User: The target is a putative periplasmic or secreted lipoprotein from an unclassified Variovorax, and the sequence may be just one domain of it. The binder is a nanobody, numbered sequentially along the chain shown.

Target sequence: MNPDIQLRHDVFAQLNWDPAVNACDVDVRVTNGVVTLVGRVADEAQRAAAERAARRTEGLTTLLNGLTVRPAAVIAR

Starting nanobody: QVQLVESGGGLVQAGGSLRLSCTASGRTISDFPMAWFRQAPGKEREFLATVMGSSGRTYYMDSVKGRFTISRDKGKNTVYLQMDSLKPEDTAVYYCTALEIFPGPKFYWGQGTQVTVSS

Predicted starting complex, target first:
Amino acid sequence: MNPDIQLRHDVFAQLNWDPAVNACDVDVRVTNGVVTLVGRVADEAQRAAAERAARRTEGLTTLLNGLTVRPAAVIAR
Amino acid sequence: QVQLVESGGGLVQAGGSLRLSCTASGRTISDFPMAWFRQAPGKEREFLATVMGSSGRTYYMDSVKGRFTISRDKGKNTVYLQMDSLKPEDTAVYYCTALEIFPGPKFYWGQGTQVTVSS
Repeated sequence: MNPDIQLRHDVFAQLNWDPAVNACDVDVRVTNGVVTLVGRVADEAQRAAAERAARRTEGLTTLLNGLTVRPAAVIAR
Repeated sequence: QVQLVESGGGLVQAGGSLRLSCTASGRTISDFPMAWFRQAPGKEREFLATVMGSSGRTYYMDSVKGRFTISRDKGKNTVYLQMDSLKPEDTAVYYCTALEIFPGPKFYWGQGTQVTVSS
């Protein structure tokens, strides 16, 4: 069993369970127990919600939030 | 294709207990994370608890931690929610959900089972 792969899957599940999070453009990378969120979200509330959801994961010790914010007007048009 | 059927709901007095069951048919779901949600009238659907796929790790939201226990019987393709110390605020329709993470997230929902807690 690779603990990084298992941790990555568990973080993905937490992101998808949380109704406050749109994880469509979010990826999760895990190396030696360090979890990094990468990708784009609509606003800072989404960025914070994604971090909060990921931190619910049992066994998570280090989280790096690399998500960037895409302005909603640009996404819609 | 995965079909989920919840059972075990009903009417119970505050302080009581219920055990919900969610049985899957179609594909083997032992590797899928499973979760319980609930929705009270006029409120948004609330995530309660999850049991992870192959790891079997569990997580509980603070509102139910210590009172609810999620468990899985892989031999019966069934996930349970043991609900103890029930409060009127727990009154809702309870939904079982399975998550197929790869190749892309796909949610499978049951039709729900009503839990009513009277004071």

Everything here is computed: a model's view of the modelled complex, not a laboratory measurement, decides whether a substitution counts as helpful or harmful. The first round makes R57N in CDR2 of the starting design. How does it fare?

Model: R57N is predicted to be strongly beneficial, and it becomes the reference. In the starting model, the binder's R57 forms a salt bridge with the target's D10 and also rests against E58. N57 keeps the E58 contact but gives up the salt bridge. On paper that looks like a loss, so the listed contacts don't explain the gain. One possibility is that a shorter, uncharged side chain simply fits this spot better.

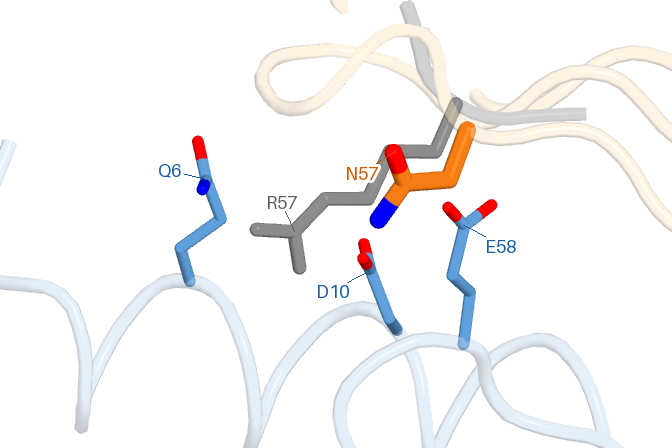
Close-up of R57N, with the old side chain in gray, the new one in orange and target residues Q6, D10 and E58 in blue. Only one of the repeated predictions is pictured each time, with dashes for its possible hydrogen bonds; a bond that most other predictions lack is treated as absent in the text.

User: On that new reference, the next round tries A35S in CDR1. It adds only a hydroxyl group. What happens?

Model: It comes out far behind in the prediction, so the reference stays. A35 sits against the target's W17, a large aromatic residue. With S35, the model no longer places the nanobody confidently, and that contact can't be relied on. A likely reason is polarity: a hydroxyl facing a mostly nonpolar ring offers less than a plain methyl group does.

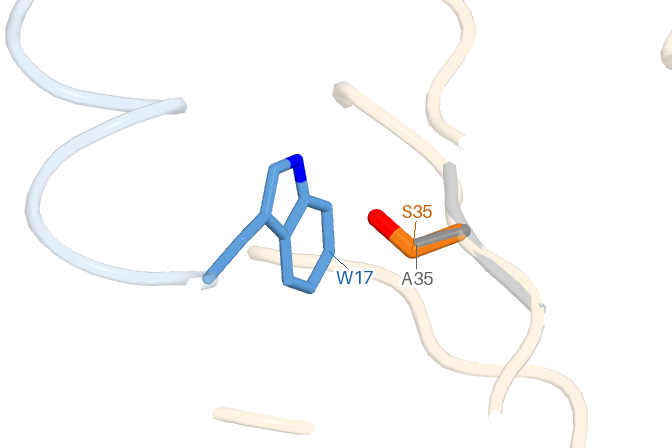
Close-up of A35S beside target residue W17, with the variant laid onto the earlier design's pose.

User: Then Y59K, in CDR2. Does a lysine work there?

Model: No, it is predicted to be severely deleterious, and the reference is unchanged. Y59 lies against the target's R56. Once K59 replaces it, the model has no dependable placement for the binder. The probable cause is the exchange of a broad, largely nonpolar aromatic side chain for a charged one.

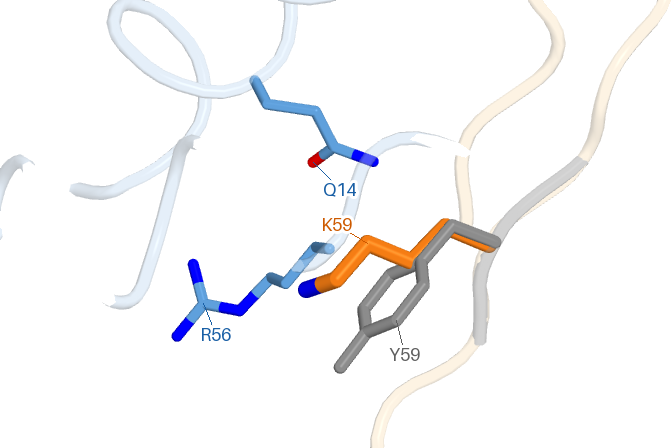
Close-up of Y59K near target residues Q14 and R56, with the variant laid onto the earlier design's pose.

User: The following round pairs P33S in CDR1 with F102Y in CDR3. How does the pair do?

Model: Together they are predicted to be very harmful, and neither is carried forward. P33 touches the target's A13 and W17, while S33 holds on to W17 alone. F102 rests on H9 and F12, but Y102 keeps no steady contact with the target. There are gains elsewhere: the binder's S54 now hydrogen-bonds to D10, and its Y59 reaches Q14. These evidently don't compensate. Both substitutions add a hydroxyl where the binder had a nonpolar surface, which may be the trouble, though this round can't divide the blame.

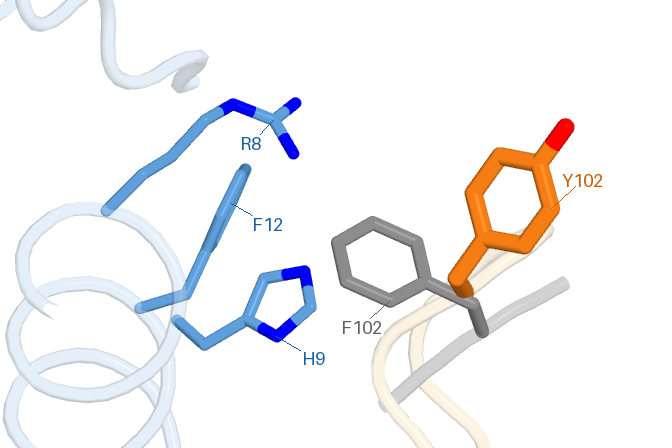
Close-up of F102Y near target residues R8, H9 and F12.

User: Next come two tyrosines at once, N57Y in CDR2 and P105Y in CDR3. Are they an improvement?

Model: The pair falls far behind the reference in the prediction. N57 sits against the target's E58, and P105 makes only marginal contact with N16. With both tyrosines in place, the modelled complex loses its confident arrangement. Two bulky rings replacing two smaller side chains may crowd the interface, but which one matters more remains open.

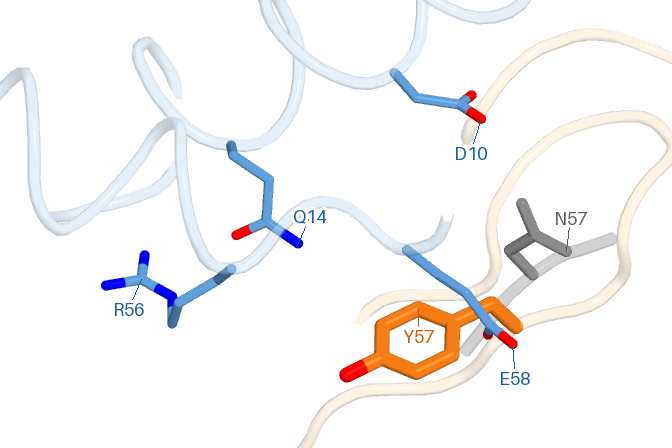
Close-up of N57Y near target residues D10, Q14, R56 and E58.

User: What about I101R with F107L, both in CDR3?

Model: This double substitution is predicted to be strongly deleterious, so the reference holds. I101 nestles against the target's H9, F12 and A13, and F107 against N16 and W17. Neither replacement has a trustworthy position in the model. The arginine brings charge to a contact that includes nonpolar F12 and A13, while the leucine removes an aromatic ring beside W17. Either could plausibly hurt, and the round doesn't separate them.

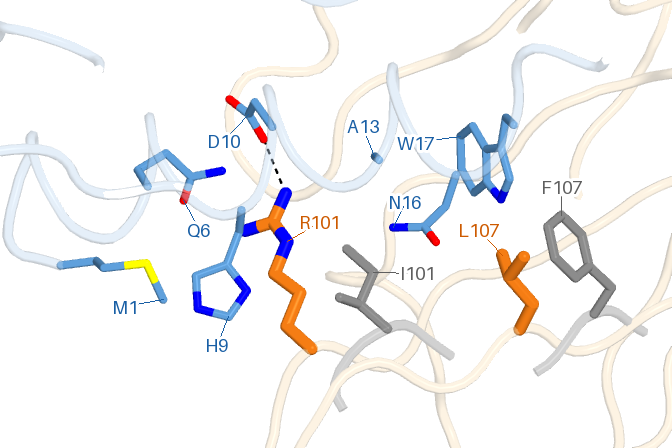
Close-up of I101R and F107L, with target residues including H9, D10, A13, N16 and W17.

User: Position 59 comes up again, this time as Y59E. The charge is now negative. Does that change the answer?

Model: It doesn't: Y59E is also predicted to be very harmful. The tyrosine's contact with the target's R56 is again lost along with a confident placement. This is instructive, because a glutamate could in principle attract an arginine. Since K59 and E59 both fail, the sign of the charge is probably not the main issue. Losing the large, mostly nonpolar side chain fits both results better.

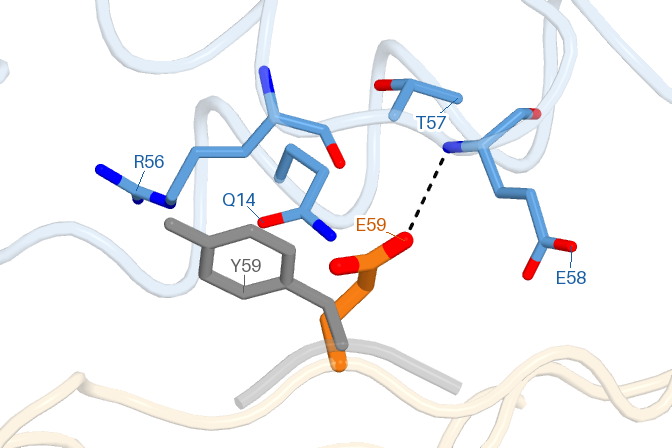
Close-up of Y59E near target residues Q14, R56, T57 and E58.

User: The next round combines S54Q in CDR2 with I101L in CDR3. Where does that land?

Model: The pair comes out ahead in the prediction, by a plain margin, and both substitutions enter the reference. Q54 touches the target's M1, just as S54 did. L101 keeps I101's contacts with H9 and F12 but lets go of A13. Leucine is as nonpolar as isoleucine, which may be why the swap is tolerated. Still, the contacts at these two positions don't account for the improvement, and it can't be credited to either one alone.

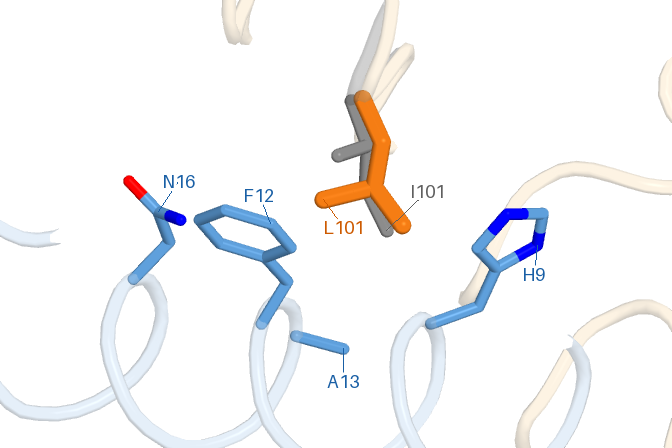
Close-up of I101L near target residues H9, F12, A13 and N16.

User: Now N57R, which puts the original arginine back into the improved reference. Is it still the weaker choice?

Model: Yes, it is predicted to be harmful, though not drastically so, and N57 stays. In the current reference, N57 hydrogen-bonds to the target's D10 and touches E58. R57 still touches E58, but its hydrogen bond now goes to that residue's backbone, and D10 is left out. Losing D10 can't be the full story, because the starting design's R57 did engage it and still ranked lower. A compact, neutral side chain suiting this spot agrees with both comparisons.

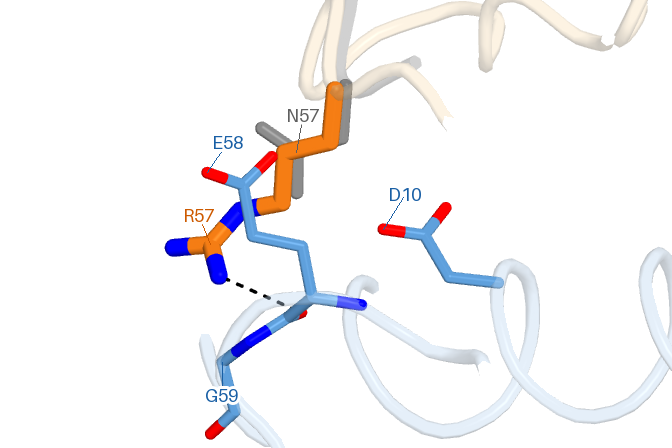
Close-up of N57R near target residues D10, E58 and G59.

User: Back to CDR1 with P33F. Could a larger nonpolar residue do more there?

Model: Not according to the model, which puts it far behind the reference. P33 rests on the target's A13 and W17. F33 is nonpolar too, yet the complex loses its confident arrangement. Size is the likely problem, as a phenylalanine ring needs more room than a proline.

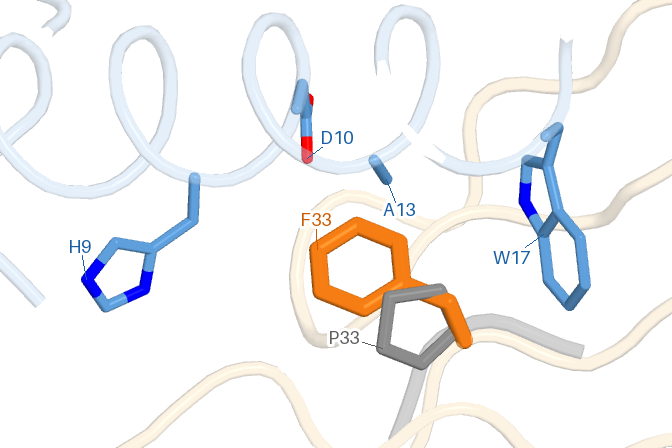
Close-up of P33F near target residues H9, D10, A13 and W17.

User: Then two leucines, M52L in CDR2 and F102L in CDR3. Both residues stay nonpolar. Is that enough?

Model: It isn't; the pair is predicted to be strongly deleterious. M52 spans the target's D10, A13 and Q14, whereas L52 keeps only D10. F102 contacts R8, H9 and F12, but L102 just grazes H9. The binder's M61 also loses its contact with R56. The replacements are nonpolar but shorter than methionine in one case and ringless in the other, so reach and aromatic surface may both count. Their separate shares are unknown.

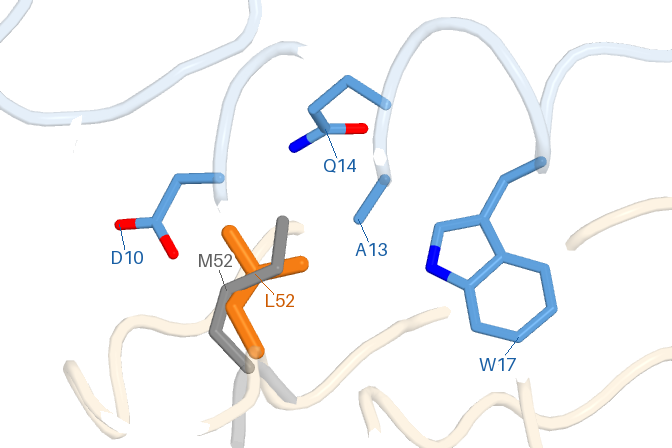
Close-up of M52L near target residues D10, A13, Q14 and W17.

User: T58A in CDR2 looks like a small trim. Is it harmless?

Model: The prediction calls it harmful, by a plain but not extreme margin, so T58 stays. T58 has only a marginal contact with the target's E58, and A58 has no steady contact at all. Such a small loss hardly explains the result. An effect within the loop itself is conceivable, but the contacts can't show it.

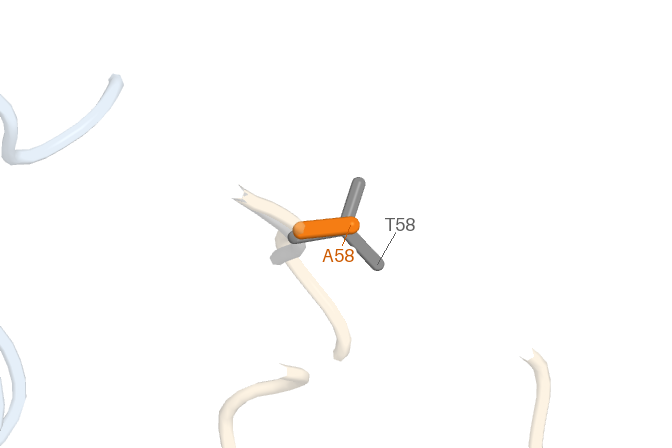
Close-up of T58A, where no target residue lies close enough to be drawn.

User: Next is F107S in CDR3, on its own. How much does that phenylalanine matter?

Model: A great deal, it seems: F107S is predicted to be severely harmful. F107 covers the target's N16 and W17, while S107 makes no lasting contact with either. The binder's M61 loses R56 as well. A small polar side chain can't replace the aromatic surface beside W17, which is the most likely reason.

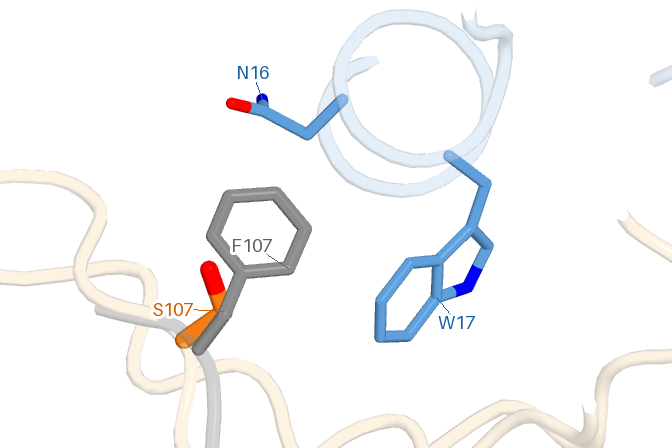
Close-up of F107S near target residues N16 and W17.

User: The following round joins A35V in CDR1 with N57R in CDR2. What does the prediction say?

Model: It places the pair far behind the reference. A35's contact with the target's W17 and N57's contacts with D10 and E58 all lose their confident placement. N57R alone has a milder penalty, so A35V probably adds harm, perhaps because valine is bulkier than alanine. That is suggestive rather than settled, as A35V isn't tested by itself.

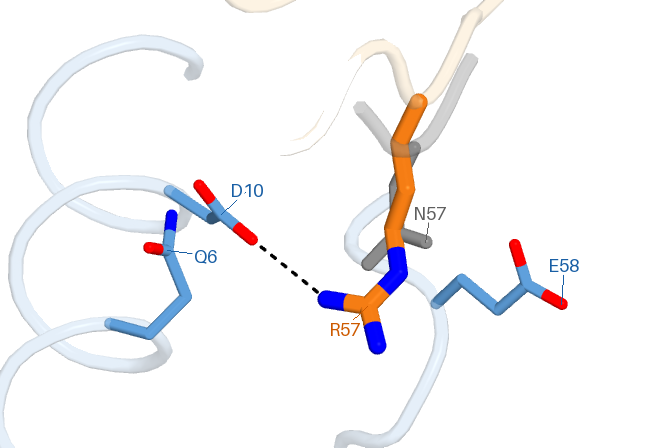
Close-up of N57R near target residues Q6, D10 and E58.

User: P33 is changed again, now as P33N. Does a modest polar residue fit?

Model: P33N is predicted to be highly deleterious, and the proline remains. The contacts with the target's A13 and W17 are no longer confidently modelled. Asparagine is far smaller than phenylalanine, so bulk alone can't explain both failures. A side chain that is both compact and nonpolar seems to be what this position needs; F33 misses the first requirement and N33 the second.

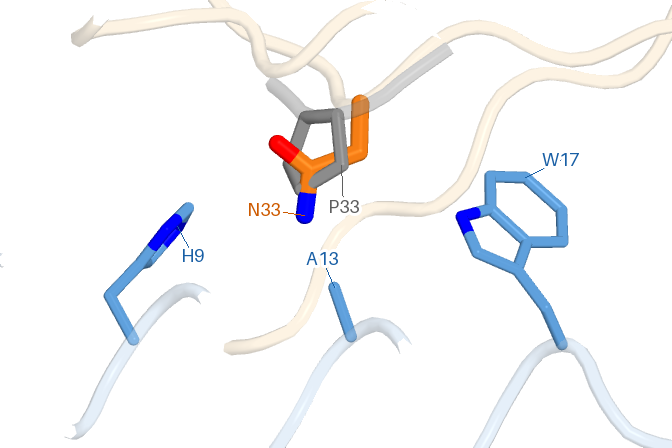
Close-up of P33N near target residues H9, A13 and W17.

User: What about M52N in CDR2 together with F102T in CDR3?

Model: This pair also ends up far behind in the prediction. M52's contacts with the target's D10, A13 and Q14 become unreliable, as do F102's with R8, H9 and F12. Both replacements are smaller and more polar, which plausibly weakens the nonpolar part of the interface. As a pair, they don't reveal which loss weighs more.

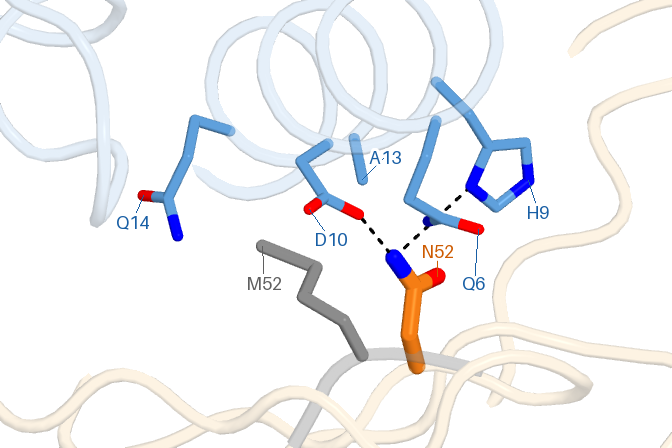
Close-up of M52N near target residues Q6, H9, D10, A13 and Q14.

User: The next round tests F102T alone. Does it behave differently without M52N?

Model: It is still predicted to be very harmful, so F102T is damaging by itself. T102 keeps no steady contact with the target's R8, H9 or F12. Threonine has neither the ring nor the reach of phenylalanine, a sensible explanation for the loss. M52N's own effect stays unresolved.

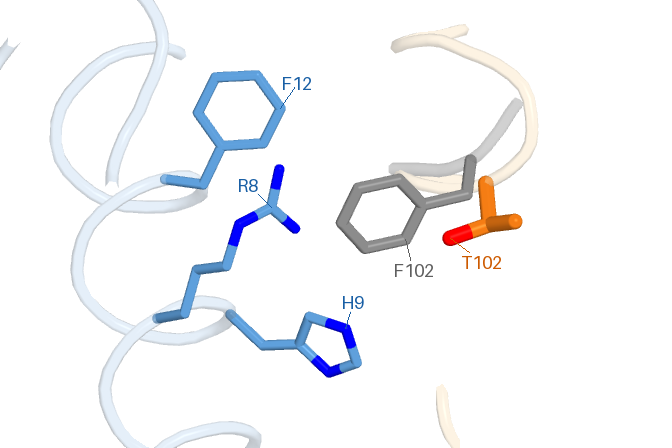
Close-up of F102T near target residues R8, H9 and F12.

User: And Y59M, back in CDR2? This one is neither aromatic nor charged.

Model: Y59M is predicted to be beneficial, by a plain margin, and it joins the reference. M59 keeps Y59's contact with the target's R56 and adds one with Q14. The binder's F102 loses its contact with R8, but the balance is still favorable. Methionine's long, flexible, nonpolar side chain probably suits this surface. It also shows that an aromatic ring isn't essential here.

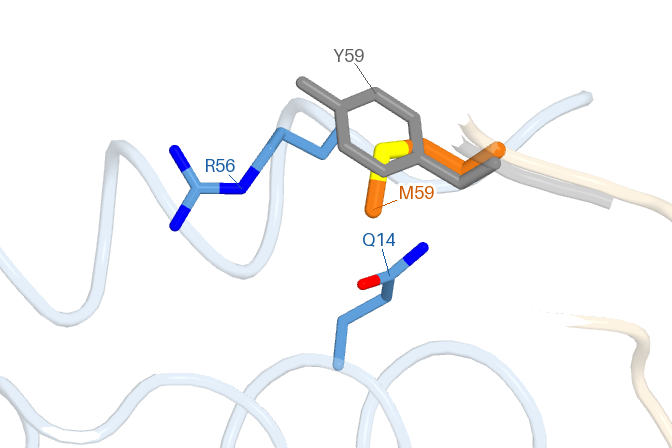
Close-up of Y59M near target residues Q14 and R56.

User: Which design is the overall best, then?

Model: It is the reference after Y59M, carrying R57N, S54Q, I101L and Y59M. It is predicted to be far better than the starting design, and its modelled interface is confident. Whether it binds in reality is unknown.

Final nanobody: QVQLVESGGGLVQAGGSLRLSCTASGRTISDFPMAWFRQAPGKEREFLATVMGQSGNTMYMDSVKGRFTISRDKGKNTVYLQMDSLKPEDTAVYYCTALELFPGPKFYWGQGTQVTVSS

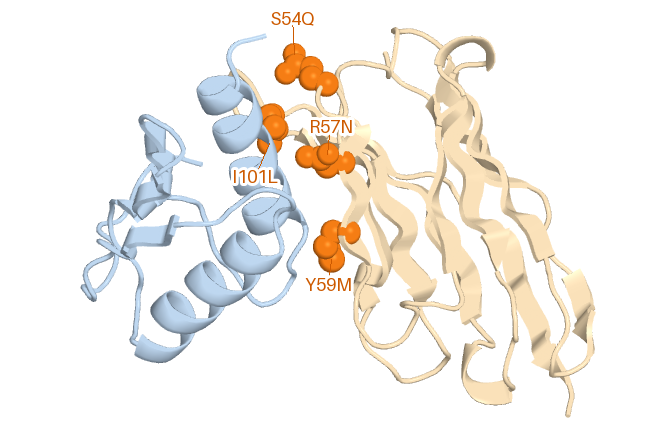
The whole final complex, with the target in pale blue, the binder in pale orange and the side chains that differ from the start as orange spheres.

User: What does this target want from a binder?

Model: Above all, the predictions favor a well-fitted nonpolar surface around the target's W17. The binder's P33, A35, F37, F47, T50, T97, L99 and F107 all touch it, and T50 also hydrogen-bonds to it. Position 33 favors a compact nonpolar residue: F and N both fail alone. Position 35 favors alanine; S fails alone, while V is tried only alongside N57R. At 107, keep the phenylalanine, since S fails alone and L fails in a pair.

The second patch is the target's H9 and F12, met by L101 and F102. Position 102 favors phenylalanine: T fails alone, and Y and L fail in pairs. Position 101 accepts leucine, while arginine appears only in a failing pair. M52 reaches D10, A13 and Q14 and is best kept, although its replacements are never tested alone.

At the edge, position 59 favors a long or broad, mostly nonpolar side chain over Q14 and R56, with M ahead of Y and both charged residues far behind. Position 57 favors asparagine, near D10 and E58, over arginine; tyrosine fails there in a pair. Q54, which touches M1 and hydrogen-bonds to H9 in the final model, arrives together with I101L, so its own value is uncertain. T58 is worth keeping despite its slight contact.

The things to avoid are charge at 59, polar or oversized residues at 33, and the loss of the aromatic rings at 102 and 107. R57N adds a caution: a salt bridge in a model doesn't guarantee that the residue making it is the best choice.